Side-chain replacements in a minibinder against a STAS domain-containing protein

The target was a STAS domain-containing protein from Acidithiobacillaceae, possibly a single domain of it. Its site was a mostly helical surface on which leucines and alanines lay among charged and polar residues.

Target sequence: MPAEATWERDSGGGLLLCGDWRLRPLDQVLRRGAGSLLRQRWEYLSFTKVTALDSATLAFVLDWQSAQRALGSPAELRDPPQTLLDLAKLYGLTQLWQENIHA

Starting binder, 88 residues: MTVKEIIEELKKAGNDVERNKELMNMLEERAREDVSKLKTLDEVEKYIVKALRQFIRIMGENPSESAEPLFGQLIEILAKLYREKAAQ

The predicted pose of the binder on its target:
Amino acid sequence: MPAEATWERDSGGGLLLCGDWRLRPLDQVLRRGAGSLLRQRWEYLSFTKVTALDSATLAFVLDWQSAQRALGSPAELRDPPQTLLDLAKLYGLTQLWQENIHA
Amino acid sequence: MTVKEIIEELKKAGNDVERNKELMNMLEERAREDVSKLKTLDEVEKYIVKALRQFIRIMGENPSESAEPLFGQLIEILAKLYREKAAQ
């Protein structure tokens, strides 16, 4: 069965990532509708239904946060998985995230 | 070659270890040059996001086995440049 990335609008107005958000499924979901994910204002980004992630997921989070800041949104991350936080630390990205991480 | 053009060459190179190593060295050299011309950390952040987006778009379609590790290397390069700029 092919890996798949999907998303939902959470009841609180947040973006809920669902499924596999590694490089290939991420590219597929962005080709289908990056505008829905990046040009809308969201209250937060939630990872509770993410089943797999890699460095591409981290790149999407950075892109999403940059887009949200341009829209005047707080770019809040809710309950980021430890694996995502570990990747950010490994790559030395914590300075980019320091103002908007709420774990 | 621009960072985008180098990423296009990475796509063509597939799993060619020596060519990928050469291209990643060129990418770091060019990204360092590009970032050196930027004045603010906000500009560097936008540069990083653009480069990462380009990688996903170019490399994410039918990715080779090398694509994920090369993406990790790209992130590491760009994060290093951000940290160096922040320290200036």
């Amino acid at each position: 069965m092919p890996a798949e990335a999907t998303w939902e609008r959470d009841s609180g107005g947040g973006l809920l990532l669902c499924g596999d958000w590694r490089l290939r499924p991420l590219d597929q979901v962005l080709r289908r509708g990056a505008g829905s994910l990046l040009r809308q204002r969201w209250e937060y980004l939630s990872f509770t239904k993410v089943t797999a992630l890699d460095s591409a997921t981290l790149a999407f989070v950075l892109d999403w946060q940059s887009a949200q800041r341009a829209l005047g949104s707080p770019a809040e991350l809710r309950d980021p998985p430890q694996t995502l936080l570990d990747l950010a630390k490994l790559y030395g990205l914590t300075q980019l995230w320091q103002e908007n991480i709420h774990a | 070659m621009t960072v985008k053009e180098i990423i296009e060459e990475l796509k063509k190179a597939g799993n060619d270890v020596e060519r990928n190593k050469e291209l990643m060295n060129m990418l770091e050299e060019r990204a360092r040059e590009d970032v050196s011309k930027l004045k603010t950390l906000d500009e560097v952040e936008k540069y990083i996001v653009k480069a990462l987006r380009q990688f996903i778009r170019i490399m994410g379609e039918n990715p080779s086995e090398s694509a994920e590790p090369l993406f990790g290397q790209l992130i590491e390069i760009l994060a290093k440049l951000y940290r160096e700029k922040a320290a200036q």

The binder met this surface with helices 3 and 4 and the loop between them. All structures and all effects on binding were computed from modelled complexes, and none was measured. Each design was made from, and compared with, the best one so far, called the reference.

Design 1. V49->I changed a helix 3 valine that rested against target L62 and D63. Predicted affinity rose, and this design became the reference. Isoleucine touched the same residues, so its extra carbon probably filled the space beside L62 more fully while keeping a branched, nonpolar shape.

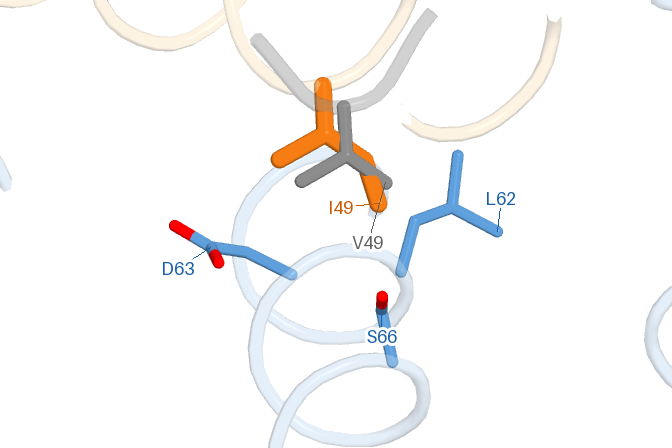
V49->I beside target L62, D63 and S66, with the old side chain in gray, the new one in orange and target residues in blue. These views use one predicted model apiece and draw its polar contacts as dashes; the description keeps to bonds found in a majority of the models.

Design 2. R57->Y replaced a helix 3 arginine that lay against target R31, despite their like charges, and hydrogen-bonded to it through the binder backbone. The replacement was predicted to weaken binding and was not kept. Tyrosine retained the packing and the bond, and also touched target L30 and bonded to its backbone. These contacts did not explain the loss.

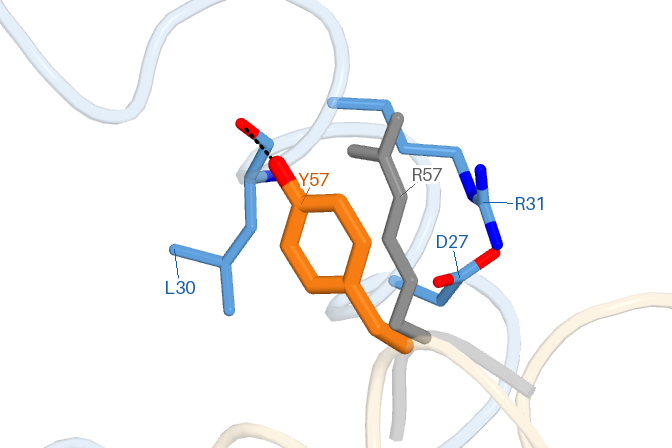
R57->Y with target D27, L30 and R31.

Design 3. P63->Q altered a proline in the binder loop that contacted target R24. Predicted affinity fell, and the reference stood. Glutamine still reached R24, so the cost may have come from loosening a loop that the proline ring had restrained.

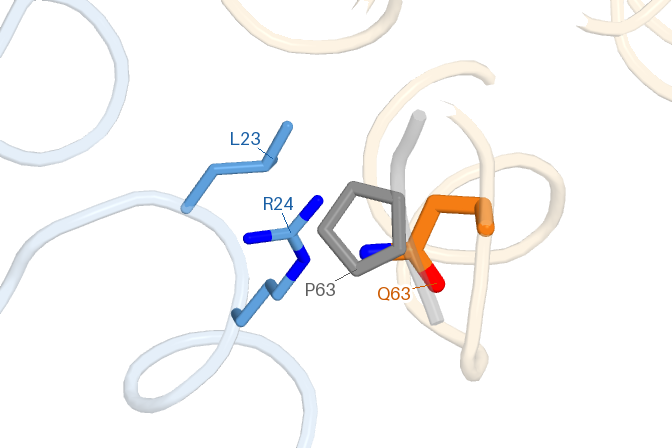
P63->Q with target L23 and R24.

Design 4. R57->K exchanged the binder arginine lying against target R31 for another positive residue. Predicted affinity fell sharply, and arginine stayed. Lysine kept the backbone hydrogen bond but no longer packed against R31. Since tyrosine had preserved that packing and cost less, a broad, flat side-chain end may have mattered more here than charge.

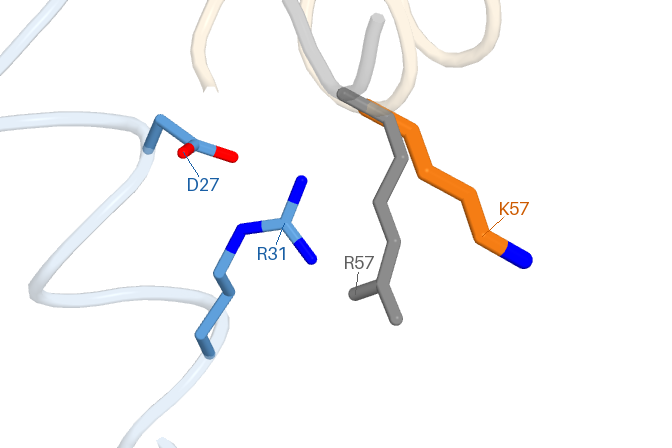
R57->K near target D27 and R31.

Design 5. I56->P + A86->D changed a helix 3 isoleucine seated against target L23, L26 and D27, and a helix 4 alanine that grazed target Q95. The pair was predicted to weaken binding greatly and was discarded. The binder could not be placed reliably on the target. Proline could have distorted helix 3 and removed nonpolar contact, but its effect was not separated from that of the aspartate.

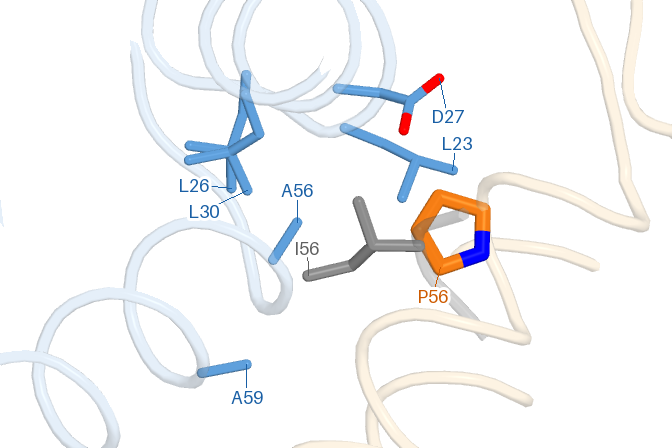
I56->P among target L23, L26, D27, L30, A56 and A59.

Design 6. G60->E + I75->V replaced a helix 3 glycine in marginal contact with target L23, R24 and D27, and a helix 4 isoleucine lying on target S55 and Y91. Predicted affinity fell steeply, leaving the reference unchanged. No dependable bound arrangement emerged. Crowding by glutamate, its repulsion from D27 and lost packing at the smaller valine were all possible causes.

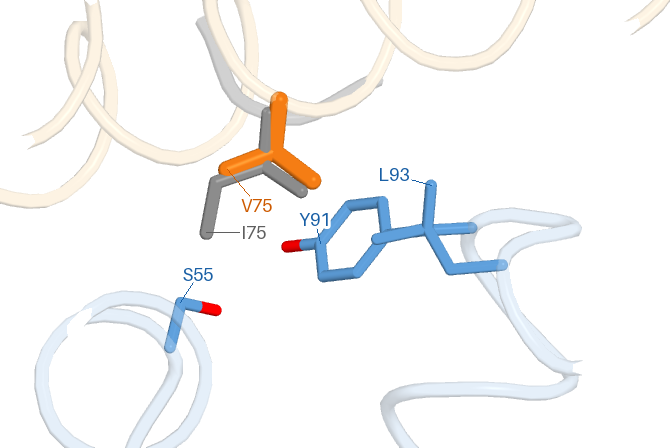
I75->V, one replacement of the pair, with target S55, Y91 and L93.

Design 7. I75->V alone shortened the binder side chain that spanned target S55 and Y91. This was predicted to weaken binding markedly, and isoleucine was retained. Valine touched Y91 but no longer S55, suggesting that the full length of isoleucine was needed to bridge them. Because this replacement sufficed for a large loss, design 6 could not establish the effect of G60->E.

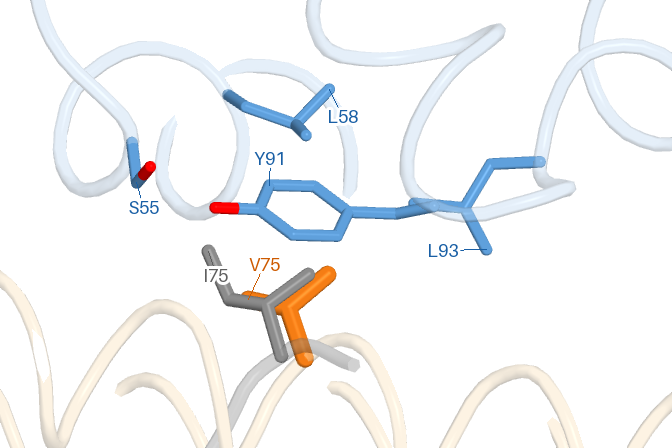
I75->V with target S55, L58, Y91 and L93.

Design 8. R53->E reversed the charge of a helix 3 arginine that formed a salt bridge with target D63. Predicted affinity fell far below that of the reference, which was kept. Glutamate put a negative charge next to D63, most likely turning an attraction into a repulsion.

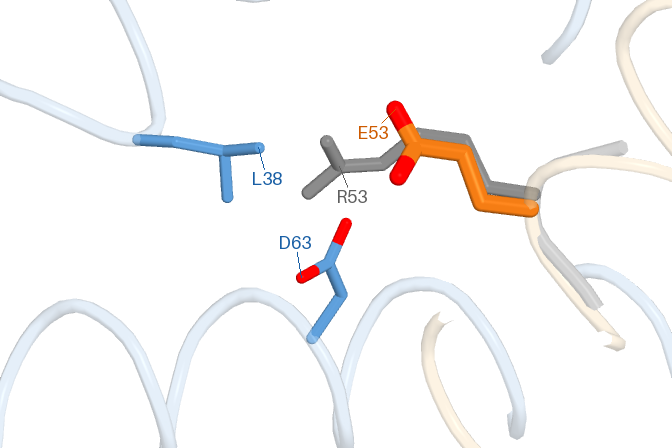
R53->E with target L38 and D63.

Design 9. E45->P replaced a helix 3 glutamate that paired with target R69 and touched target L96. Binding was predicted to weaken severely, and the design was set aside. The binder shifted, bringing P45 against target L62. Binder D42, I49 and R53 gained contacts with target S66, A59 and L30, respectively, but I49 left L62, R53 lost its salt bridge and binder R57 lost its backbone bond. Removing a charge pair and straining the helix could both have driven this rearrangement.

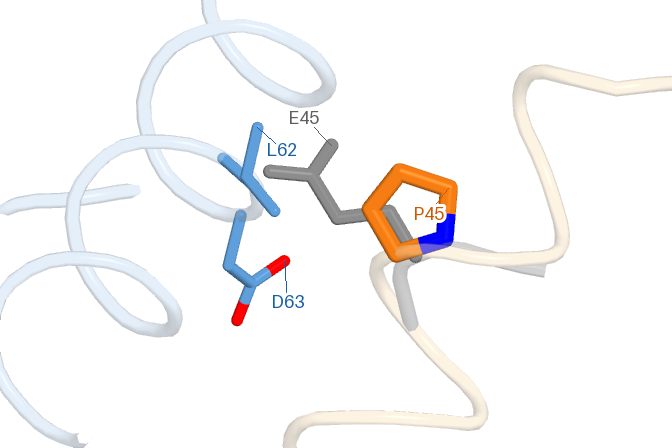
E45->P with target L62 and D63, the old binder superimposed on the new pose.

Design 10. E76->K reversed the charge of a helix 4 glutamate that lay against target Y91. The replacement was predicted to strengthen binding and joined I49 in the reference. Lysine kept the Y91 contact, and binder E68 gained a hydrogen bond to the backbone of target S55. A positive side chain may have suited the aromatic ring better, or helix 4 may have settled more favorably.

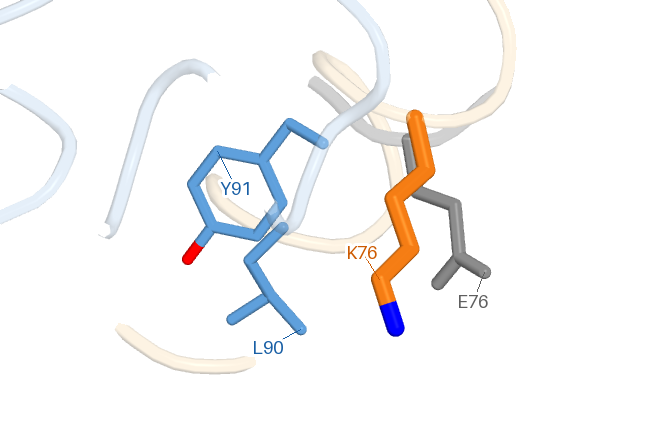
E76->K beside target L90 and Y91.

Design 11. I49->K + I75->T put polar residues in place of two binder isoleucines, the first touching target L62 and D63, the second target S55, Y91 and L93. Predicted affinity fell substantially, and neither was kept. K49 hydrogen-bonded to target S66 and the L62 backbone, but T75 did not reach S55. Binder E68 also lost its bonds to S55, and binder F71 its contact with target L23. The missing contact at position 75 echoed design 7, although lysine may have added to the cost.

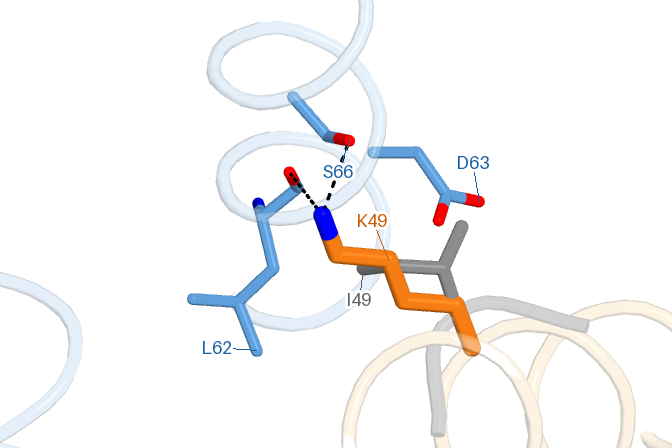
I49->K with target L62, D63 and S66.

Design 12. F71->Y + Y82->F added a hydroxyl to the helix 4 ring lying on target L23, S55, A56 and A59, and removed one from the ring on target L96. Predicted affinity rose, and both entered the reference. Y71 kept all but the S55 contact, and F82 stayed on L96. Binder I49, I56 and P63 gained contacts with target S66, L30 and L23, respectively. A closer overall fit was a plausible cause, though neither replacement could be credited alone.

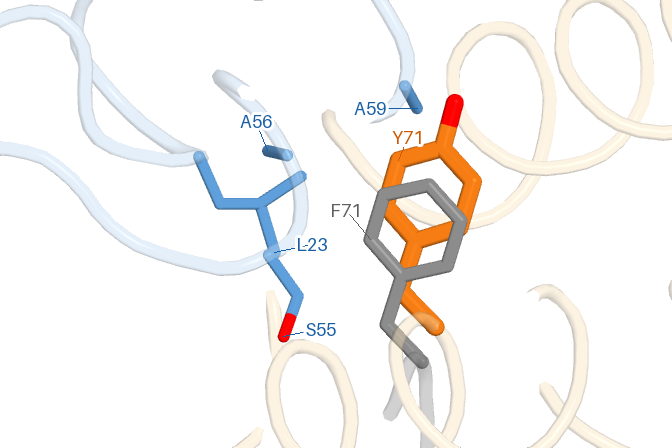
F71->Y among target L23, S55, A56 and A59.

Design 13. E68->Q + I75->P changed a helix 4 glutamate that hydrogen-bonded to target S55 beside the like-charged D54, and the isoleucine now touching target S55, A59, Y91 and L93. The pair was predicted to weaken binding greatly and was dropped. The modelled complex was too uncertain to assign contacts. Proline probably disrupted the helix, and any benefit of removing the charge near D54 remained unknown.

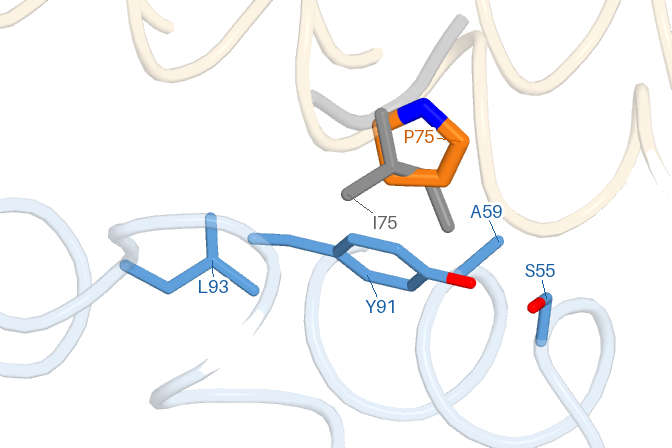
I75->P with target S55, A59, Y91 and L93, the variant superimposed on the earlier design's pose.

Design 14. L52->I substituted an isomer for the helix 3 leucine that rested on target A59. Predicted affinity fell sharply, and leucine stayed. No reliable placement was found, so there were no contacts to explain the result. Isoleucine branches closer to the backbone and may have fitted poorly against A59 or between the binder's own helices.

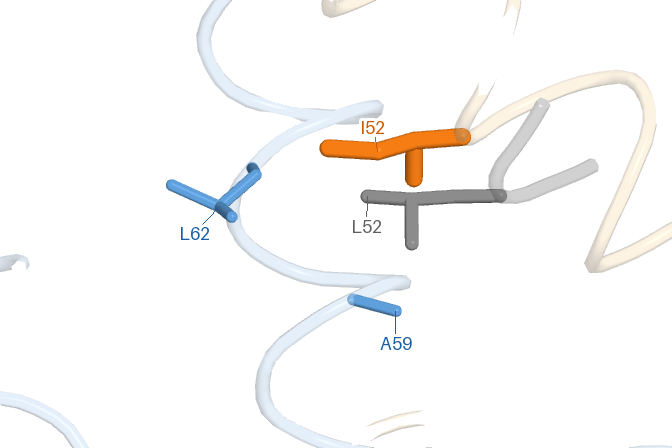
L52->I with target A59 and L62.

Design 15. I49->W + E61->R enlarged the binder residue lying on target L62, D63 and S66, and reversed the loop charge that formed a salt bridge with target R31. Binding was predicted to weaken considerably, and the reference held. W49 kept those neighbors and hydrogen-bonded to S66, whereas R61 faced R31 with a like charge. Binder Y71 gained contact with target S55, and binder I56 lost target L26. Repulsion was a likely contributor, but the bulk of tryptophan could not be excluded.

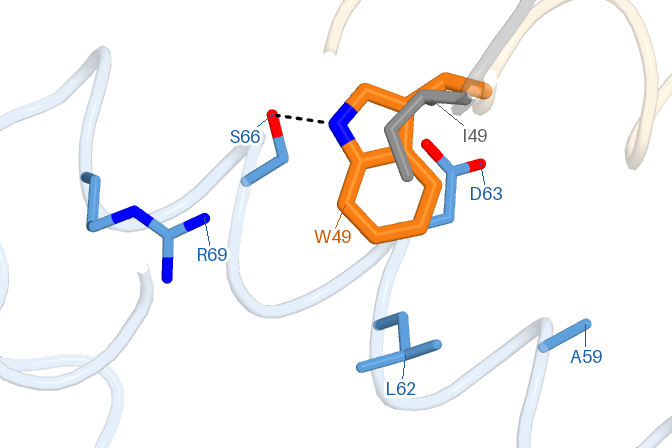
I49->W with target A59, L62, D63, S66 and R69.

Design 16. G60->N + K76->E added a side chain to the binder glycine skimming target L23 and D27, and restored glutamate where lysine lay on target Y91. Predicted affinity fell steeply, and the pair was not adopted. The binder's position was left uncertain. The reversion presumably gave up the gain of design 10, and asparagine may have crowded the end of helix 3, but their shares were unresolved.

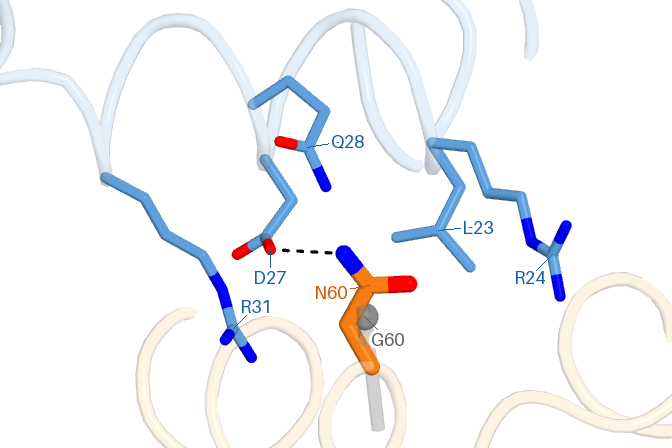
G60->N near target L23, R24, D27, Q28 and R31.

Design 12 was the best overall, carrying V49->I + F71->Y + E76->K + Y82->F. Its interface was modelled with confidence, and its predicted binding was far stronger than that of the starting binder.

Final binder: MTVKEIIEELKKAGNDVERNKELMNMLEERAREDVSKLKTLDEVEKYIIKALRQFIRIMGENPSESAEPLYGQLIKILAKLFREKAAQ

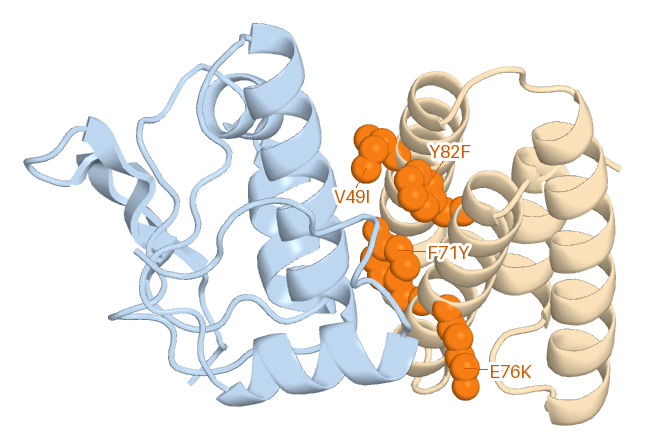
The whole final complex, with the target in pale blue, the binder in pale orange and side chains that differ from the start as orange spheres.

Taken together, the predictions favored a closely fitted nonpolar center. On binder helix 3, this meant isoleucine at 49 against target L62, leucine at 52 against target A59, and isoleucine at 56 against target L23, L26 and L30. On helix 4, it meant isoleucine at 75 reaching from target S55 to Y91, lysine rather than glutamate at 76, and the aromatic pair Y71 and F82.

Around that center, the favored design matched charges, pairing binder E45, R53 and E61 with target R69, D63 and R31. It also kept binder E68 bonded to target S55, arginine at 57 and proline at loop position 63. The predictions disfavored a negative charge facing target D63, a shorter side chain at binder position 75, altered branching at 52 and proline at 45. Other helical prolines and replacements of binder G60 also appeared best avoided, although they were tested only alongside other changes.